The binder, a nanobody (VHH), covers a surface of a NIPSNAP family protein where helices rich in charged and aromatic side chains meet a loop and a partly hydrophobic strand.

Target sequence: MAIFEAESWFPIQGKEAEHDAAMQNFLKWVGAHRHLFKEWKSLRYYVKEIAGPNSGRHFIVWEYEDLASFEAYKKRRRDYPGPYAEYKKNDPYHLGVMDHRNMEVEIWYEIDRPLWLE

Starting nanobody: QLQLQESGPGLVKPSETLSLTCTVSGGSVSLGAFDWGWIRQPPGKGLEWIGDIFLLRITDYNPSLENRVTISVDTSKNQFSLKLSSVTAADTAVYYCARGVGMFGDPDDFDVRGQGTLVTVSS

Co-folded model of the target and the binder:
Amino acid sequence: MAIFEAESWFPIQGKEAEHDAAMQNFLKWVGAHRHLFKEWKSLRYYVKEIAGPNSGRHFIVWEYEDLASFEAYKKRRRDYPGPYAEYKKNDPYHLGVMDHRNMEVEIWYEIDRPLWLE
Amino acid sequence: QLQLQESGPGLVKPSETLSLTCTVSGGSVSLGAFDWGWIRQPPGKGLEWIGDIFLLRITDYNPSLENRVTISVDTSKNQFSLKLSSVTAADTAVYYCARGVGMFGDPDDFDVRGQGTLVTVSS
Repeated sequence: MAIFEAESWFPIQGKEAEHDAAMQNFLKWVGAHRHLFKEWKSLRYYVKEIAGPNSGRHFIVWEYEDLASFEAYKKRRRDYPGPYAEYKKNDPYHLGVMDHRNMEVEIWYEIDRPLWLE
Repeated sequence: QLQLQESGPGLVKPSETLSLTCTVSGGSVSLGAFDWGWIRQPPGKGLEWIGDIFLLRITDYNPSLENRVTISVDTSKNQFSLKLSSVTAADTAVYYCARGVGMFGDPDDFDVRGQGTLVTVSS
């Protein structure tokens, strides 16, 4: 059963340009190192355009094949001094550009695909 | 607003087990996909990551402590706990409970922490 990790935040006020640059670098870095993220079936990045008090909130969703794949990735990325030490340097979460006070992190499961309109 | 508060004995005898509890308020240990963890600061030294727990069951411990550390969650009390066995004077430190996202085993990975509680290991 597919699992989605959904993370959302506002950029730190006054650091929006730095935040946007960090996100672009992150996506470029991940794209150049896909072998480190084999469990990531997809990654989609959005900004909430009209959402009341959440307008302008950034939102990223990772897709995993199942919960076991998600757990395996989370355990492997803590291997240091492994290759994920460099990933951490490129992770915007650790670069002082995201407002951690309002961060939300969720796990979703996919509802039966035959119920979808494609 | 999320708040974390440490509780437990401030004095522990050598060879015994240090046991601390973190009470979470303004949030839930079972809601969201956060890491819940423990860090410590020995006198005159920097912060040291002890370990954390994710999704109520996936634990990760500092390799230097892993044979003595257990972190667990009690969702009914909205608490998580640290047990550190076979303590010595070297385990004297200020202990903090903390919450994080995207942990890499570094104390700076946590974004919310408690006020800290001093635990002294002494005869």

Numbering is sequential along each chain and follows no antibody scheme. All structures and outcomes here are computed, and none is confirmed by experiment.

At the start, CDR1 lies along the target strand at Val105, CDR2 meets target Phe70, Glu71 and Arg78, and CDR3 reaches from the helices to target His100. Each trial makes one or two swaps in the parent, the best design so far, and these carry forward only if the variant outranks it.

In trial 1, p.Ala33Val seems to leave predicted affinity intact. Alanine in CDR1 rests against target Val105 and Ile107, with a backbone hydrogen bond to Val105. Valine keeps only the Val105 packing, at no evident cost.

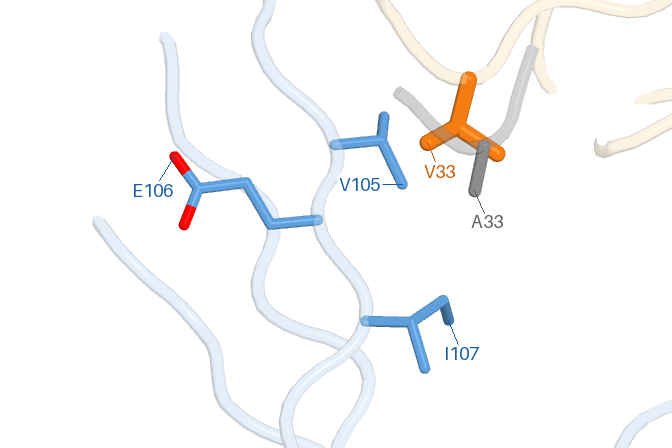
The p.Ala33Val swap beside target Val105, Glu106 and Ile107, with the old side chain gray, the new one orange and target residues blue. Dashes in these pictures mark polar contacts in a single prediction; the text follows the consensus of the predictions, so the two can differ.

In trial 2, with p.Thr59Asp and p.Phe104Ser present, the binder's hold is predicted to loosen. In the parent, Thr59 of CDR2 grazes target Lys75, while Phe104 of CDR3 nestles among target Arg77, Tyr84, Tyr87, Lys88 and His94. The variant cannot be placed reliably, so its contacts are unknown, and neither swap can be blamed alone.

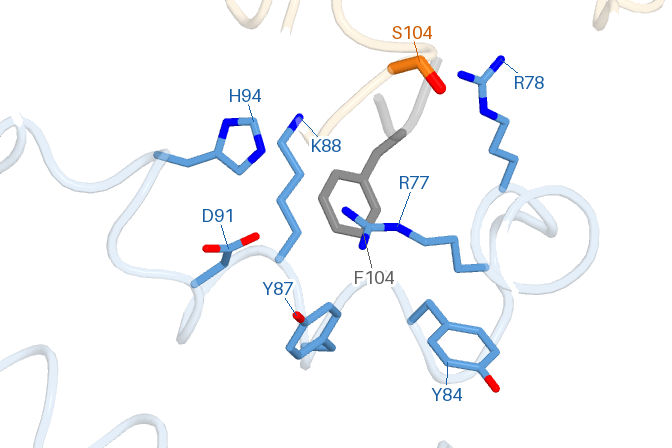
The p.Phe104Ser swap, laid onto the parent's pose, near target Arg77, Tyr84, Tyr87, Lys88 and His94.

For p.Asp111Pro, trial 3, the predicted outcome is a large gain of affinity. Aspartate in CDR3 touches target His100, whereas proline lies against both His100 and Tyr93. Its nonpolar ring may suit these aromatic neighbours and steady the loop. Elsewhere, binder Leu2 gains a backbone hydrogen bond to target Arg101, and binder Asp35 switches its salt bridge from target Arg78 to Lys74. This variant becomes the parent.

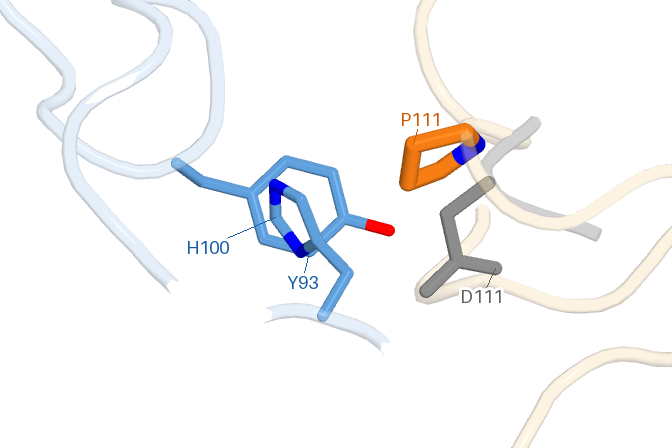
The p.Asp111Pro swap beside target Tyr93 and His100.

Judged against the parent, p.Leu55Met in trial 4 confers no real change in modelled binding. Leucine in CDR2 leans on target Leu67, while methionine only brushes Ile107, suggesting that the Leu67 contact is dispensable.

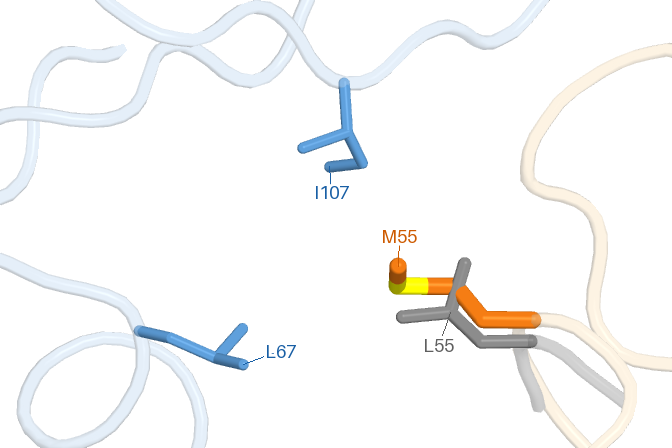
The p.Leu55Met swap with target Leu67 and Ile107.

In trial 5, p.Phe34Ala with p.Ile58Val seems to diminish predicted affinity. The CDR1 phenylalanine covers target Met103, Glu104 and Val105, but alanine scarcely reaches Val105. In CDR2, valine gives up isoleucine's contact with target Glu71 and just skims Lys75. Both side chains shrink, so lost packing at either site could be responsible.

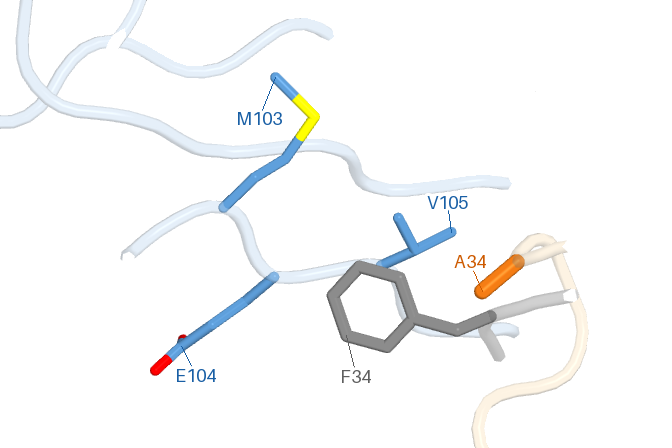
The p.Phe34Ala swap beside target Met103, Glu104 and Val105.

With p.Gly32Val and p.Asp106Phe in trial 6, the binder's grip is expected to hold. Position 32 in CDR1 grazes target Val105 either way. In CDR3, a salt bridge to target Lys88 gives way to aromatic packing on Tyr80, perhaps an even trade.

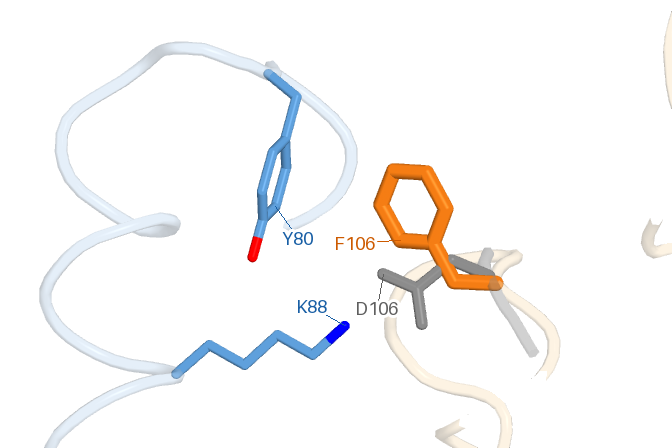
The p.Asp106Phe swap with target Tyr80 and Lys88.

Trial 7 pairs p.Gly100Glu with p.Met103Tyr in CDR3, and the predicted outcome is a loss of affinity. Glutamate hydrogen-bonds to target Tyr93, which glycine hardly meets, and tyrosine adds target Arg78 to methionine's Arg77 contact. However, binder Ile58 and Phe104 lose packing, so the larger residues may displace other parts of the interface.

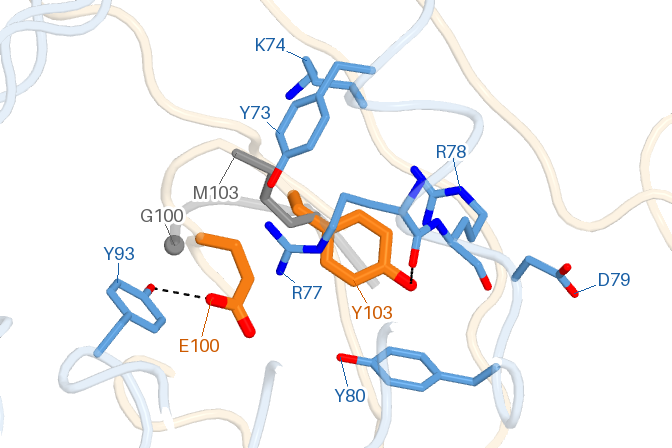
The p.Gly100Glu and p.Met103Tyr swaps near target Arg77, Arg78 and Tyr93.

Against the parent, p.Ile58Leu with p.Gly100Ile in trial 8 confers greatly diminished binding in the model. Leucine preserves the contact with target Glu71, but isoleucine at 100 finds no stable partner. The binder shifts, and its Val101 loses a backbone hydrogen bond to target Tyr93. CDR3 may need glycine's small size or flexibility at 100, though neither replacement is tested alone.

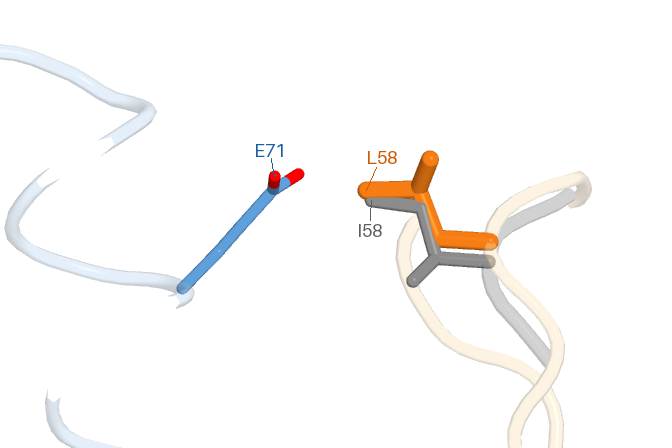
The p.Ile58Leu swap beside target Glu71.

In trial 9, p.Leu31Ile appears to preserve predicted affinity. Neither side chain at this CDR1 position makes lasting contact with the target, which probably explains the tolerance.

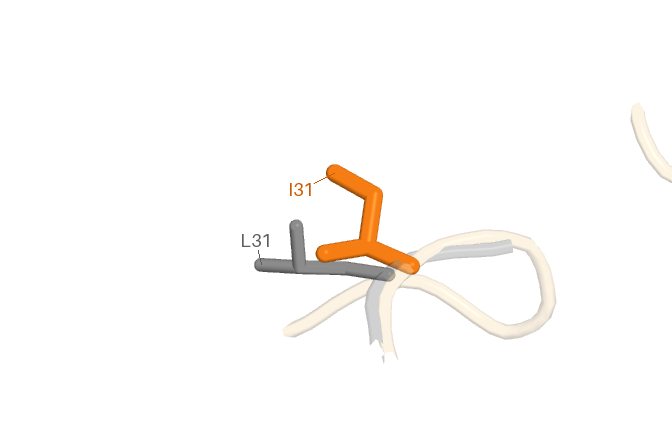
The p.Leu31Ile swap, with no target residue close enough to draw.

Given p.Phe104Tyr in trial 10, the modelled hold stays about the same. The ring occupies much the same site, exchanging target Tyr84 for Tyr80, and tyrosine adds a hydrogen bond to target Asp91. That bond may only repay the cost of taking a hydroxyl out of water.

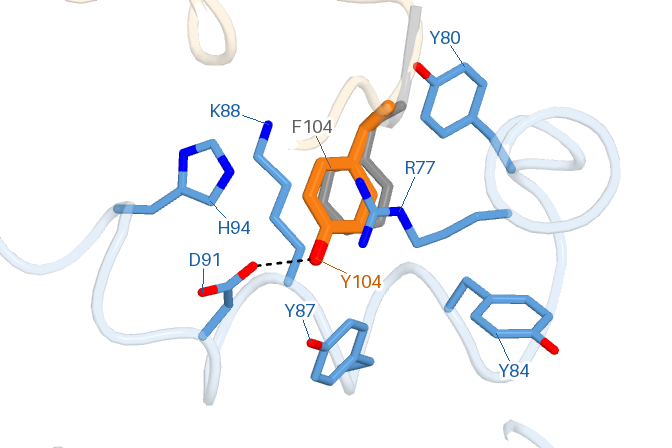
The p.Phe104Tyr swap among target Tyr80, Tyr84, Tyr87 and Asp91.

For p.Phe54Arg with p.Arg99Trp, trial 11, the prediction is a loss of affinity. In CDR2, aromatic packing on target Phe70 is replaced by a salt bridge to Glu71. In CDR3, arginine's hydrogen bond to the target His100 backbone disappears, and tryptophan only skims target His100 and Met103. Either loss could account for the result.

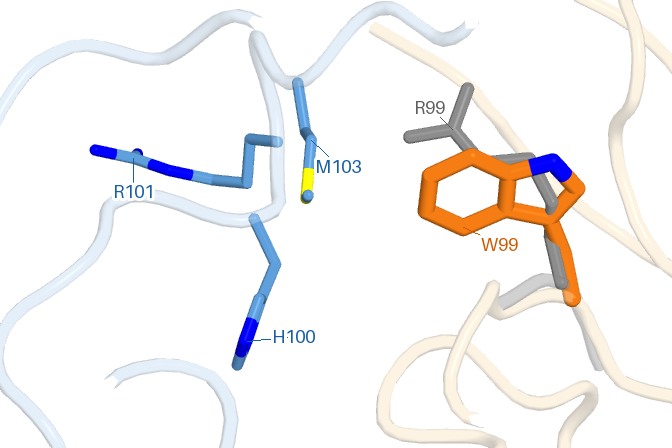
The p.Arg99Trp swap near target His100, Arg101 and Met103.

Compared with the parent, p.Leu31Ser with p.Gly105Arg in trial 12 confers improved predicted binding. Position 31 still has no steady partner. In CDR3, where glycine hardly reaches target Arg78, arginine lies against it and forms a salt bridge with target Asp79. These contacts plausibly outweigh repulsion between the arginines, although the serine may also contribute. Both swaps pass into the parent.

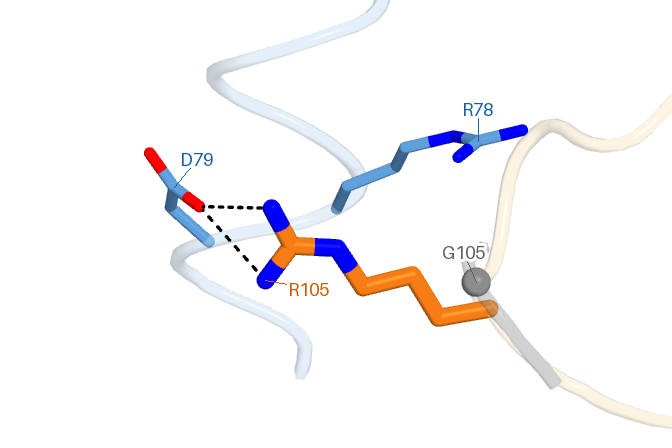
The p.Gly105Arg swap beside target Arg78 and Asp79.

In trial 13, p.Gly32Ile with p.Gly102Gln seems to lower computed affinity. Isoleucine loses glycine's faint contact with target Val105. In CDR3, glutamine hydrogen-bonds to target Arg77 and touches Tyr93, but glycine's backbone bond to target Arg78 is gone. A side chain at 102 may hinder the loop's close approach, though the paired swap leaves this uncertain.

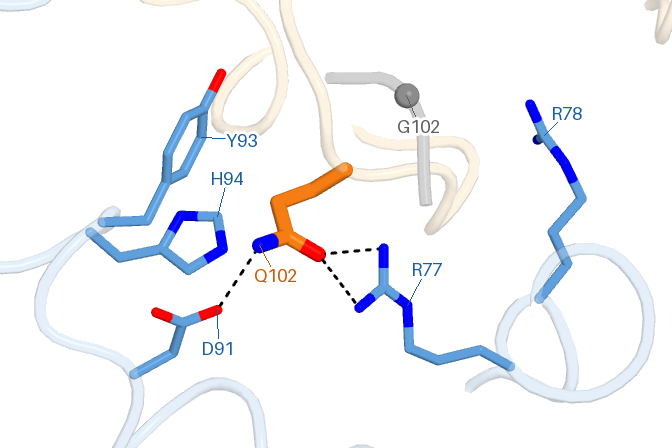
The p.Gly102Gln swap near target Arg77, Arg78 and Tyr93.

With p.Phe104Gly in trial 14, the binder's hold is predicted to stay much as it is. All the ring's packing vanishes, leaving a light touch on target Arg78. New contacts may compensate: binder Met103 meets target Tyr93, and binder Asp109 pairs with target Lys88. The ring is dispensable in this parent, which cautions against attributing trial 2 simply to its removal.

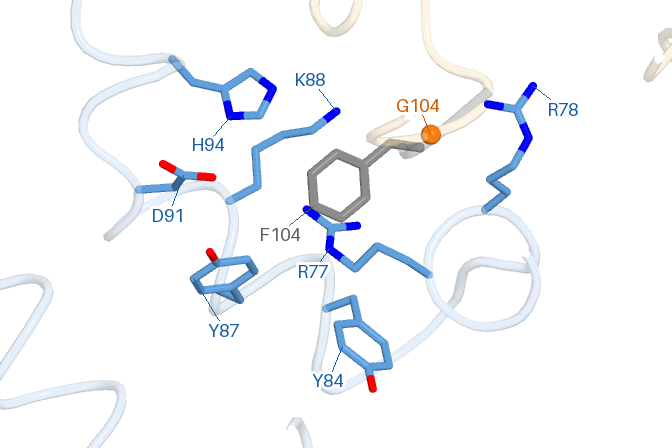
The p.Phe104Gly swap among target Arg78, Tyr84, Tyr87 and Lys88.

For p.Met103Ser, trial 15, the predicted outcome is a gain of affinity. Methionine lies against target Tyr73, Lys74 and Arg77, whereas serine only brushes Arg77 and Arg78, so local contacts do not explain the gain. A small residue may let CDR3 settle, since binder Val101, Gly102 and Asp109 pick up contacts with target Val105, Arg77 and Lys88, respectively. This variant becomes the parent.

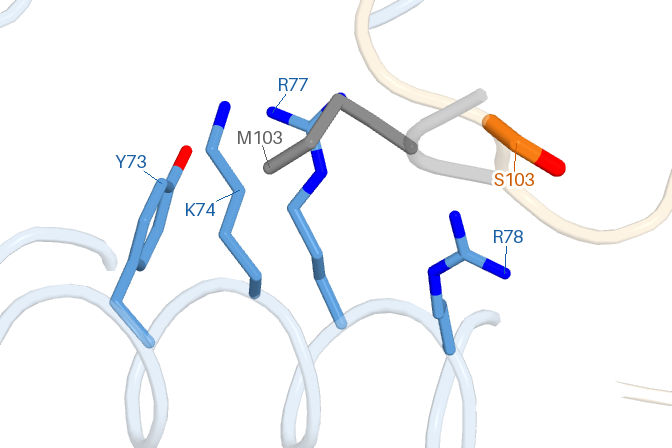
The p.Met103Ser swap near target Tyr73, Lys74, Arg77 and Arg78.

Judged against that parent, p.Ala33Met with p.Val112Tyr in trial 16 confers much weaker predicted binding. Methionine reaches further, to target Glu5, Phe70 and Glu106, but lacks alanine's backbone bond to Val105. Tyrosine in CDR3 keeps valine's contact with target Arg101 and loses His100. Trial 1 loses the same backbone bond without penalty, so likelier causes are the change at 112 or binder Phe34 losing its packing on target Met103 and Glu104.

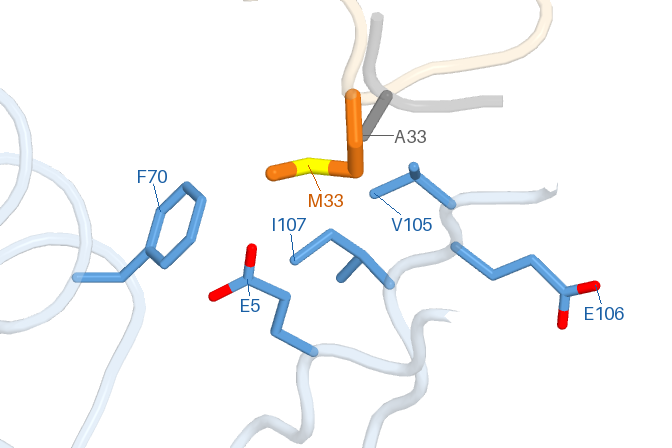
The p.Ala33Met swap among target Glu5, Phe70, Val105, Glu106 and Ile107.

The top-ranked design is that of trial 15, carrying p.Leu31Ser, p.Met103Ser, p.Gly105Arg and p.Asp111Pro. Its interface is modelled with confidence, and it is predicted to bind far better than the start.

Final sequence: QLQLQESGPGLVKPSETLSLTCTVSGGSVSSGAFDWGWIRQPPGKGLEWIGDIFLLRITDYNPSLENRVTISVDTSKNQFSLKLSSVTAADTAVYYCARGVGSFRDPDDFPVRGQGTLVTVSS

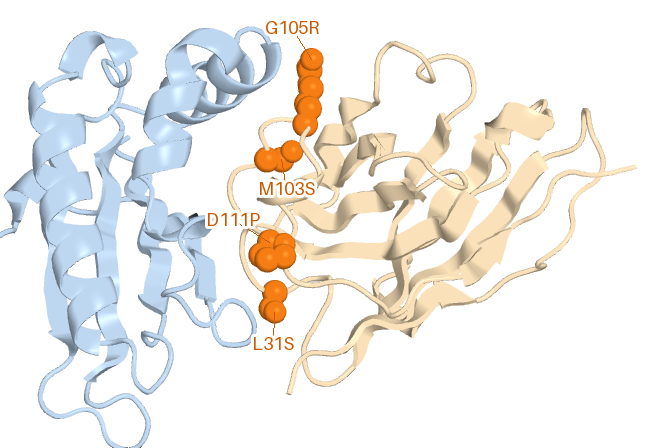
The final complex, with the target pale blue, the binder pale orange and side chains that differ from the start as orange spheres.

Against this target, the predictions most clearly favor proline at binder position 111, against target Tyr93 and His100, and a small serine at binder position 103. Paired swaps give less direct support to binder Arg105 beside target Asp79, Phe34 over the target strand, Phe54 on target Phe70, and Arg99 at the target His100 backbone.

The modelled interface also rests on residues never varied here. Acidic binder Asp35, Asp52 and Asp60 surround target Arg78, binder Arg57 and Asp109 pair with target Glu71 and Lys88, and hydrophobic binder Val101 sits among target Tyr93, Met103 and Val105.

The predictions favor keeping glycine at binder positions 100 and 102, and avoiding long or bulky residues at 33 and 112 or a trimmed ring at 34, all on the evidence of paired swaps. Binder positions 31, 55 and 104 tolerate the single swaps tried, and extra contacts from a larger side chain do not by themselves improve predicted binding.